The binder, a nanobody, covers a patch of helices and loops on a bacterial DJ-1/PfpI family protein. The patch offers aromatic rings, aliphatic side chains and exposed backbone, with a few polar groups among them. All structures and outcomes described here are computed predictions, and none comes from a binding experiment.

Target sequence: MRAGDFDAVFYPGGHGPLWDLAEDAQSIALIEKTFAAKKPPALVCHAPGVLRHAKAPGGEPLVKGRKVTGFTNSEEEGVQLTQVVPFLVEDMLKTNGGEYPKGADWAPFVLTDGALVTGQNPASSEPAAKAMLQLLG

Starting nanobody sequence: QVQLQESGGGLVQPGGSLRLSCAASGDISDVLYGGWYRQSPGKQRELVATIDIDYNPFHVYSVKGRFTISRENAKNAWYLQMNSLKPEDTGVYYCHAIYYGGAHSWGQGTQVTVSS

The two are predicted to dock like this:
């Protein structure tokens, strides 16, 4: 399936993408195509981790200058996986130049930056999906 | 907050299986993460597996492929199927919940002993 075959994609989260999708060349290329098409995916929890190596056309990190959020360092510590995960989503987004606000741990927190929707944690999945649908409608 | 109660622990030989259950006293539809932690003798409590509100599981490396976490909101419970048990899996197993708004709940623990 190609990015141009869909109007919108939602990444619901989970820790798995940090190890596989963030490093997968096909996934990175797909992400870059969705942003170029102005149809970025909605990303919640750990799913913003898939942006780690994605680049804008000028070669800078794709998230640079964008309002983005994702699973916080304190939430990762709350599940005791700080020392297990290959990278911390909050740190990665900040290091790549994202404008990373966050809400309270385990409470819904959703950001919209143009068509890009991100959510902090699993409590944010439903509000993030609603925000994405409103942008389509 | 609901109260959590573990069951299913016991003594088992190496290579055997156990199924742990975490029963909640009430509705778990607001539990963001259900988890299993263990504490081996002389060690700190460590994560074994989690399952989030969207049913996405995660297992730590030492148990991946041998243990499976699952969740049944209709039964207000989550479970840990433990196969191919090793003596190193011996410890007290605690269930854990993180709720909307950040509250945490812990069970009292159930003993798992893997020994001849």
């Amino acid at each position: 399936m190609r990015a141009g075959d869909f109007d919108a994609v939602f990444y619901p989260g989970g820790h798995g993408p940090l190890w596989d999708l963030a490093e997968d060349a096909q996934s990175i290329a797909l992400i870059e195509k969705t942003f170029a098409a102005k149809k970025p995916p909605a990303l919640v929890c750990h799913a913003p981790g898939v942006l780690r190596h994605a680049k804008a056309p000028g070669g800078e990190p794709l998230v640079k200058g964008r309002k983005v959020t994702g699973f916080t360092n304190s939430e990762e510590e709350g599940v005791q996986l700080t020392q297990v995960v290959p990278f911390l989503v909050e740190d990665m987004l900040k290091t790549n130049g994202g404008e990373y606000p966050k809400g309270a741990d385990w409470a819904p927190f959703v950001l919209t930056d143009g068509a890009l929707v991100t959510g902090q944690n699993p409590a944010s999945s439903e509000p993030a999906a609603k925000a994405m649908l409103q942008l389509l409608g | 907050q609901v109260q959590l109660q573990e069951s299913g622990g016991g003594l088992v030989q190496p290579g055997g299986s156990l199924r742990l259950s975490c029963a909640a006293s009430g509705d778990i539809s607001d539990v963001l993460y259900g988890g299993w932690y263990r504490q081996s003798p002389g060690k700190q409590r460590e994560l074994v597996a989690t399952i989030d509100i969207d049913y996405n599981p995660f297992h730590v490396y030492s148990v991946k492929g041998r243990f499976t976490i699952s969740r049944e909101n209709a039964k207000n419970a989550w479970y840990l199927q433990m196969n191919s048990l090793k003596p190193e899996d011996t410890g007290v197993y605690y269930c854990h919940a993180i709720y909307y708004g950040g509250a945490h709940s812990w069970g009292q623990g159930t003993q798992v002993t893997v020994s001849s």

Residues are numbered sequentially along each chain, not by an antibody scheme. At the start, the binder's CDR1 loop lies against target Phe71, Val79, Trp106, Pro122 and Ala123. CDR2 reaches target His15, Trp19, Leu81, Pro122 and Ser125, CDR3 meets Trp106 and Ala123, and the framework touches Val79 through Leu81. Each design is built from, and compared with, the best so far, called the incumbent.

## Design 1: position 101

With asparagine in place of Gly101 in CDR3, the nanobody is expected to be a weaker binder. The glycine forms a backbone-to-backbone hydrogen bond with target Trp106. The edited binder has no reliable modelled pose, so what becomes of that bond is unknown. The starting design remains the incumbent.

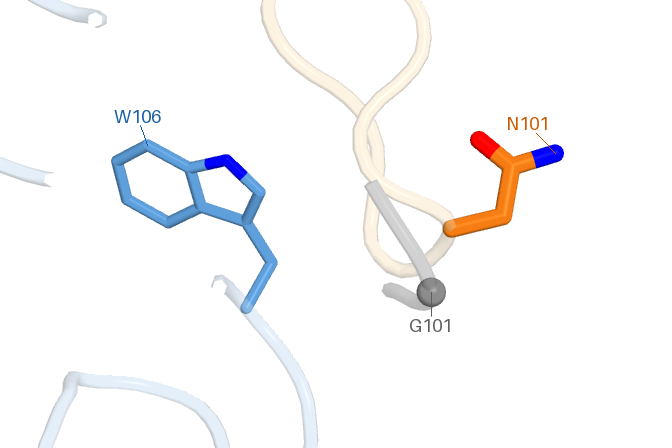
Asparagine in place of Gly101 beside target Trp106, with the old side chain in gray, the new one in orange and target residues in blue. In every panel, a dashed line is a polar contact in that particular model; the description keeps to bonds found in a majority of the models.

## Design 2: position 101 again

Tyrosine in place of Gly101 comes out far behind in the prediction. Again the model cannot place the binder with confidence, leaving no contacts to explain the result. A large ring may be hard to accommodate near target Trp106 in this particular sequence, but that is only an inference. The glycine stays.

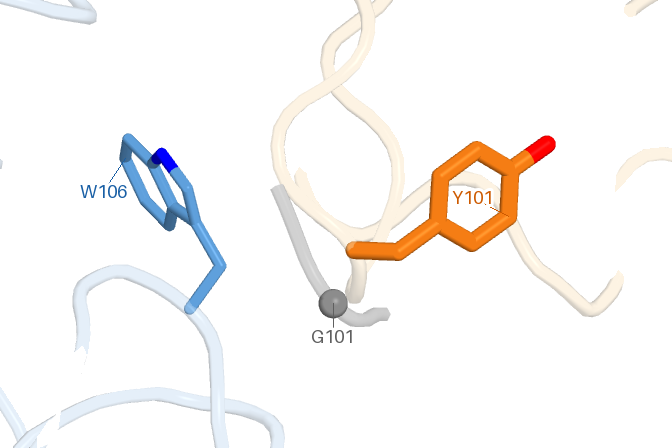
Tyrosine in place of Gly101, with target Trp106.

## Design 3: positions 56, 100 and 104

This design has leucine in place of Asn56 in CDR2 and, in CDR3, methionine in place of Tyr100 and arginine in place of His104. It is expected to be a stronger binder.

Asn56 only grazes target Gly13 and Gly14, whereas leucine packs against Pro12 and Gly13, a loop whose flat surface plausibly suits a nonpolar partner. Methionine keeps the tyrosine's contact with target Ala123. His104 hardly reaches target Gly78 and Trp106, but the longer arginine rests against Gly78 and hydrogen bonds to its backbone. The credit cannot be divided among the three edits, and all pass into the new incumbent.

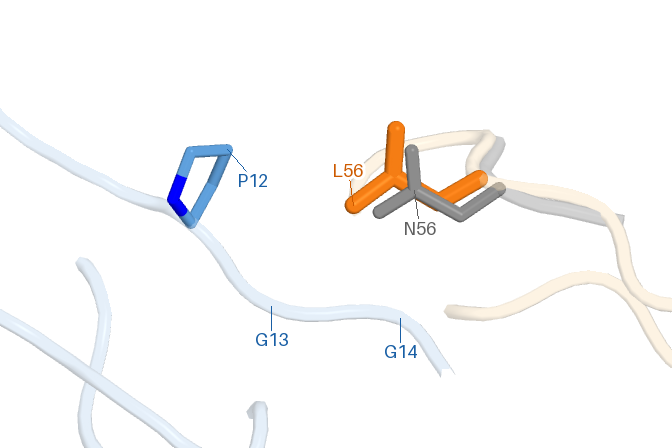
Leucine in place of Asn56, with target Pro12, Gly13 and Gly14.

## Design 4: position 58

Asparagine in place of Phe58 in CDR2 comes out behind in the prediction. The phenyl ring spans target His15, Trp19 and Leu81, while asparagine reaches only His15. A small polar amide probably leaves too much of this aromatic and aliphatic surface uncovered. Phe58 is kept.

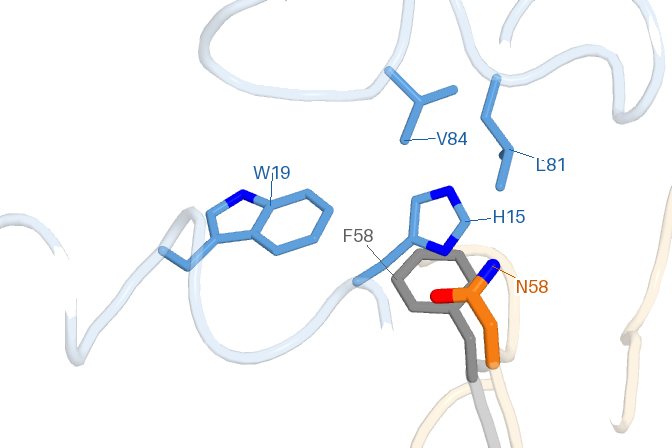
Asparagine in place of Phe58, with target His15, Trp19, Leu81 and Val84.

## Design 5: position 32

Valine in place of Leu32 in CDR1 is expected to make a stronger binder. Leucine touches target Trp106, Pro122 and Ala123, and valine retains only Pro122. Meanwhile, binder Met100 gains a contact with target Pro108. The shorter side chain may let CDR3 settle more comfortably, so an edit is best judged across the whole interface. This design becomes the incumbent.

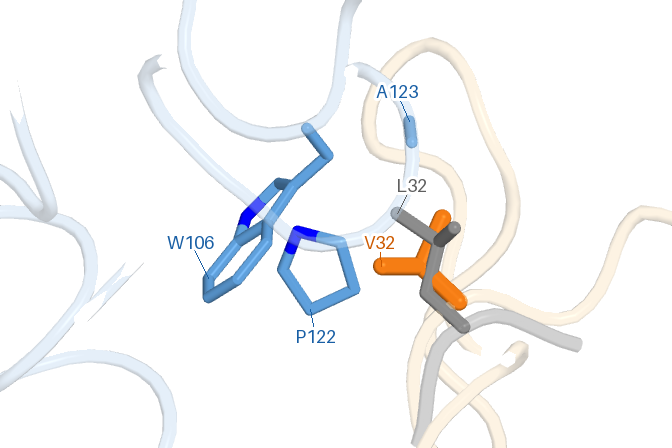
Valine in place of Leu32, with target Trp106, Pro122 and Ala123.

## Design 6: positions 53, 58 and 101

Asparagine in place of Ile53, threonine in place of Phe58 and serine in place of Gly101 together fall far behind in the prediction. In the incumbent, these positions supply packing on target Pro122, cover for His15, Trp19 and Leu81, and the backbone bond to Trp106. No dependable pose emerges for the new design. Trading two hydrophobic side chains for small polar ones is a plausible cause, although no single edit can be blamed. All three are dropped.

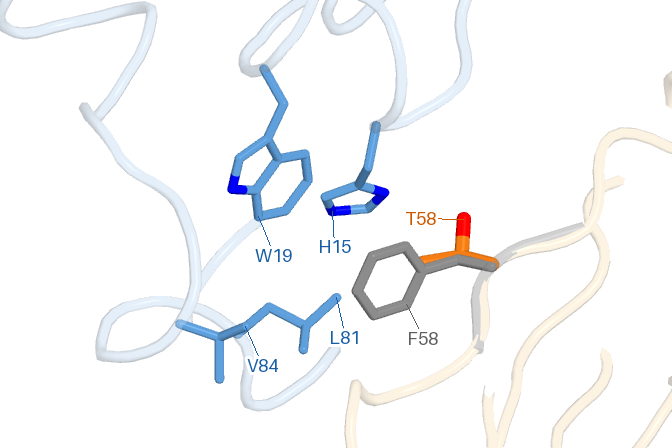
Threonine in place of Phe58, laid onto the incumbent's pose, with target His15, Trp19, Leu81 and Val84.

## Design 7: positions 53, 54 and 104

With glutamate in place of Ile53, glycine in place of Asp54 and proline in place of Arg104, the nanobody is expected to be a much weaker binder. Its pose is uncertain, so only the chemistry offers clues. Glutamate brings a charge to the position that packed on target Pro122. Glycine has no side chain to bond with target Ser125, and proline cannot donate a hydrogen bond to the backbone of Gly78. Any of these could contribute, and the incumbent stands.

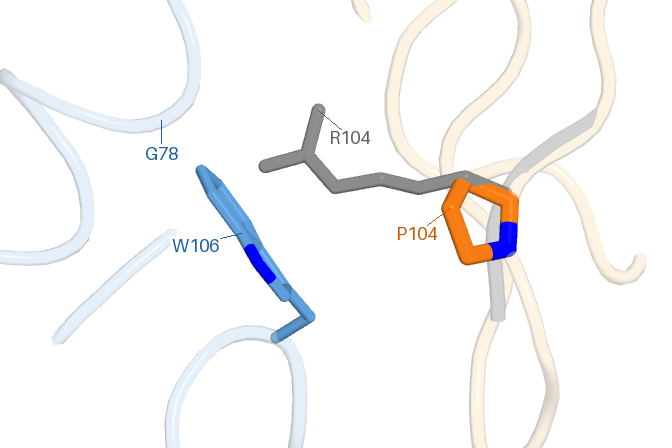
Proline in place of Arg104, laid onto the incumbent's pose, with target Gly78 and Trp106.

## Design 8: positions 56, 99 and 102

Here the edits are asparagine in place of Leu56, serine in place of Tyr99 and glutamate in place of Gly102. The design comes out behind in the prediction.

Asparagine touches target Gly14 instead of Pro12 and Gly13. Serine, like the tyrosine before it, only brushes target Trp106. Gly102 has little contact with the target, and glutamate does pack on Asp105 and Trp106, but it puts its negative charge near that of Asp105. Binder Gly101 also loses its backbone bond to Trp106. Repulsion and lost contacts may both count, and none of the edits is kept.

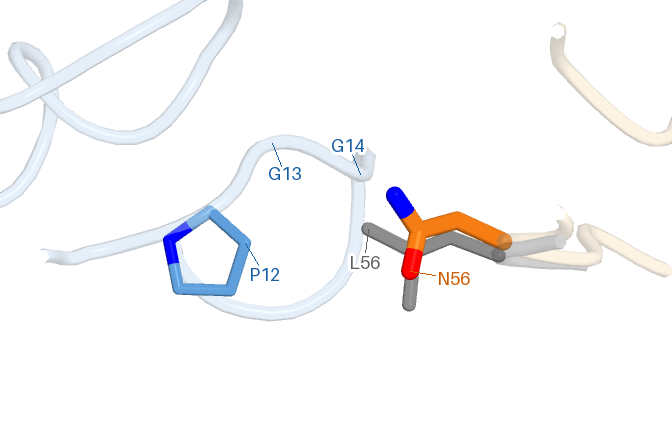
Asparagine in place of Leu56, with target Pro12, Gly13 and Gly14.

## Design 9: positions 56, 98 and 102

Isoleucine in place of Leu56, alanine in place of Ile98 and valine in place of Gly102 are expected to give a far weaker binder. The model finds no convincing placement for it. Alanine would offer much less to target Trp106 than Ile98 does, and the two beta-branched newcomers could alter the shapes of CDR2 and CDR3. These remain conjectures, and the incumbent is unchanged.

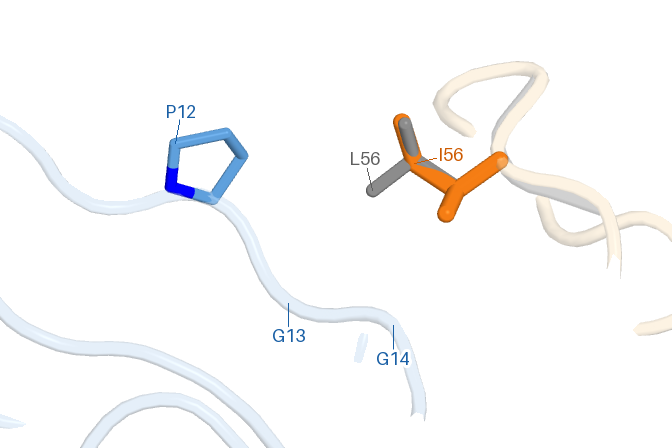
Isoleucine in place of Leu56, laid onto the incumbent's pose, with target Pro12, Gly13 and Gly14.

## Design 10: position 102

Valine in place of Gly102, now on its own, comes out behind in the prediction. Glycine skims target Asp105 and Trp106, and valine finds no lasting contact. Two hydrogen bonds disappear, from binder Gly101 to target Trp106 and from binder Arg104 to target Gly78.

The first of these also vanishes in the design carrying glutamate at 102, which suggests that glycine permits the loop shape needed for it. A residue can matter while scarcely touching the target. Gly102 stays.

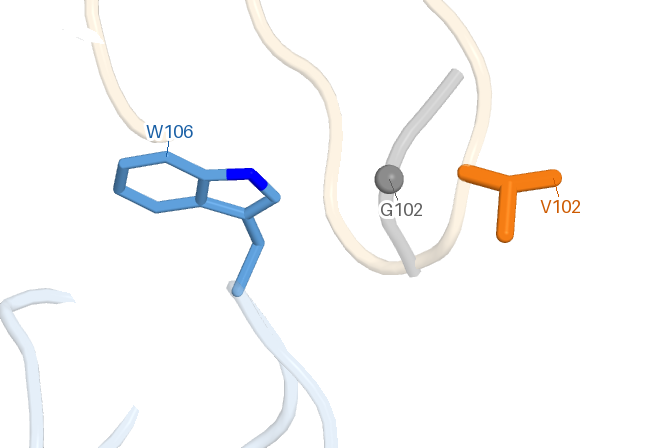
Valine in place of Gly102, with target Trp106.

## Design 11: positions 33, 52 and 56

The nanobody with tryptophan in place of Tyr33, proline in place of Asp52 and proline in place of Leu56 is expected to be a weaker binder.

Tryptophan keeps the tyrosine's contacts with target Phe71, Val79, Trp106 and Pro122, and adds His15. Binder Pro52, however, loosens the aspartate's contact with target Pro122, and Pro56 merely grazes Gly13 and Gly14, leaving binder Tyr55 to take over Pro12 and Gly13. Binder Val32 shifts from target Pro122 to Ala123, and Asp54 loses its bond to Ser125. Two rigid prolines may distort CDR2, so the tryptophan's own worth is unresolved. The incumbent holds.

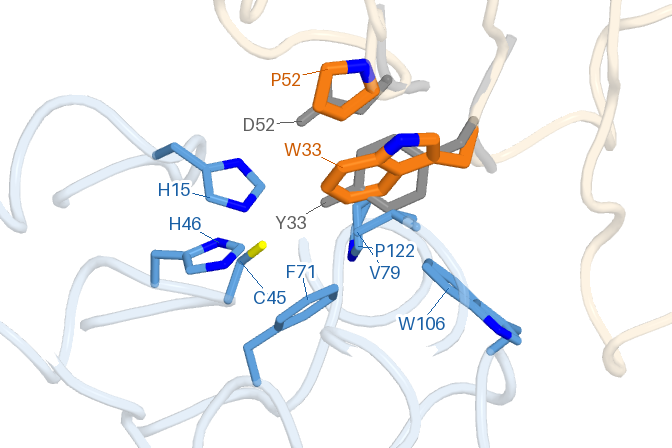
Tryptophan in place of Tyr33 and proline in place of Asp52, with target His15, Phe71, Val79, Trp106 and Pro122 among the residues drawn.

## Design 12: positions 32, 54 and 56

Leucine in place of Val32, phenylalanine in place of Asp54 and asparagine in place of Leu56 come out far behind in the prediction.

Leucine regains target Trp106 and Ala123, while binder Met100 loses Pro108, reversing the exchange seen in design 5. Phenylalanine lies against target Pro122 and Ser125 but cannot replace the aspartate's hydrogen bond, and asparagine barely reaches Gly13 and Gly14. Binder Phe58 picks up target Val84, yet Asp52 and Ile53 both come away from Pro122. The added contacts apparently fail to offset the losses, and the edits are discarded.

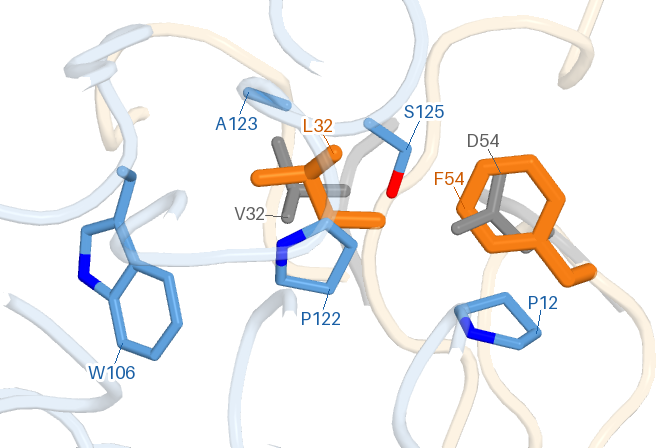
Leucine in place of Val32 and phenylalanine in place of Asp54, with target Pro12, Trp106, Pro122, Ala123 and Ser125.

## Design 13: positions 54, 58 and 101

Asparagine in place of Asp54, tyrosine in place of Phe58 and tyrosine in place of Gly101 yield a design that is expected to be a stronger binder.

Asparagine keeps the bond to target Ser125 and adds one to the backbone of Pro122. Its amide can donate a hydrogen bond, which a charged aspartate cannot. Tyr58 covers the same three target residues as phenylalanine. Tyr101 preserves the backbone bond to target Trp106 and also packs against Ala107 and Pro108.

That same tyrosine fares very poorly in design 2, so its effect evidently depends on the surrounding sequence. Changes at binder positions 32 or 100 might make room for it, but no design isolates the cause. All three edits enter the new incumbent.

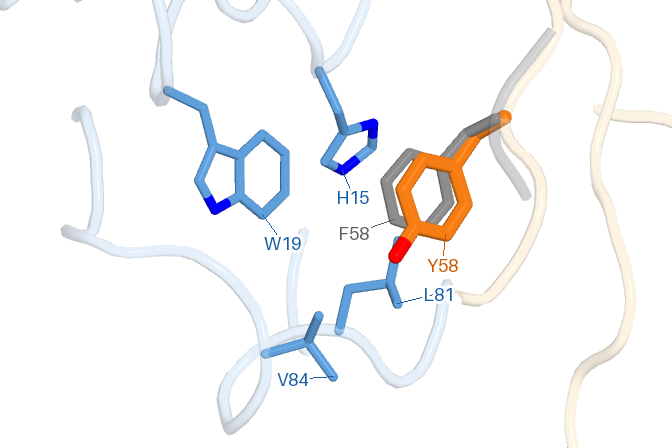
Tyrosine in place of Phe58, with target His15, Trp19, Leu81 and Val84.

## Design 14: position 58

Phenylalanine in place of Tyr58 comes out about level in the prediction. Either ring covers target His15, Trp19 and Leu81, so the hydroxyl appears dispensable. The preceding gain therefore probably comes from Asn54, Tyr101 or both. The incumbent keeps Tyr58.

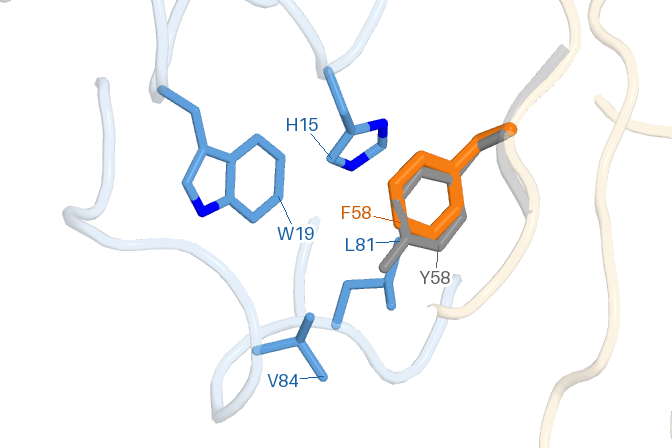
Phenylalanine in place of Tyr58, with target His15, Trp19, Leu81 and Val84.

## Design 15: position 54

With phenylalanine in place of Asn54, the nanobody is expected to be a much weaker binder. The ring packs against target Pro12 and Ser125, but both of the asparagine's hydrogen bonds are gone, and binder Tyr58 loses target Trp19. As design 12 also suggests, this site seems to suit a compact polar group, and a bulky ring may displace neighboring parts of CDR2. Asn54 is retained.

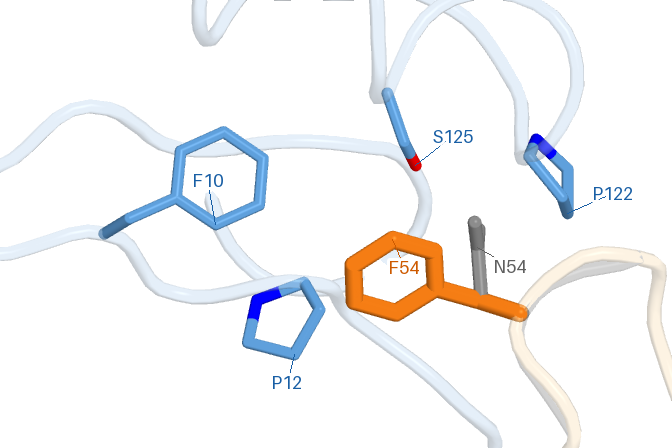
Phenylalanine in place of Asn54, with target Phe10, Pro12, Pro122 and Ser125.

## What the target wants

Design 13 is the best overall, with a confidently modelled interface, and it comes out far ahead of the start in the prediction. It carries Val32, Asn54, Leu56, Tyr58, Met100, Tyr101 and Arg104 as edits.

Final nanobody sequence: QVQLQESGGGLVQPGGSLRLSCAASGDISDVVYGGWYRQSPGKQRELVATIDINYLPYHVYSVKGRFTISRENAKNAWYLQMNSLKPEDTGVYYCHAIYMYGARSWGQGTQVTVSS

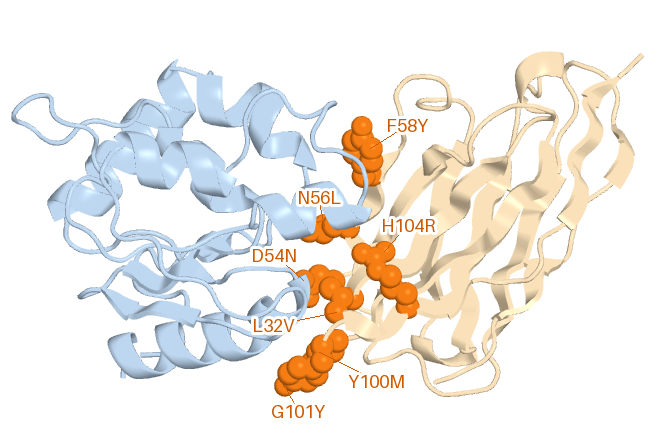
The whole final complex, with the target in pale blue, the binder in pale orange and side chains that differ from the start as orange spheres.

The predictions favor an aromatic ring at binder position 58 over target His15, Trp19 and Leu81, a compact valine at 32 against Pro122, and a small polar side chain at 54, where asparagine bonds to both Ser125 and the Pro122 backbone. Binder Tyr33, Leu47, Asp52, Ile53 and Ile98 supply further packing, though none is tested alone.

In CDR3, they favor keeping glycine at 102 and the backbone bond from 101 to target Trp106. Tyrosine at 101 extends the interface to Ala107 and Pro108, but succeeds only alongside other edits. Leu56 on the target's Pro12 loop, Met100 on Pro108 and Ala123, and Arg104 on the Gly78 backbone are favored as a group.

The predictions argue against small polar residues at 58, phenylalanine at 54 and valine at 102. Less certainly, because the edits come in combination, they discourage polar replacements for Ile53, prolines at 52, 56 or 104, and a negative charge beside target Asp105.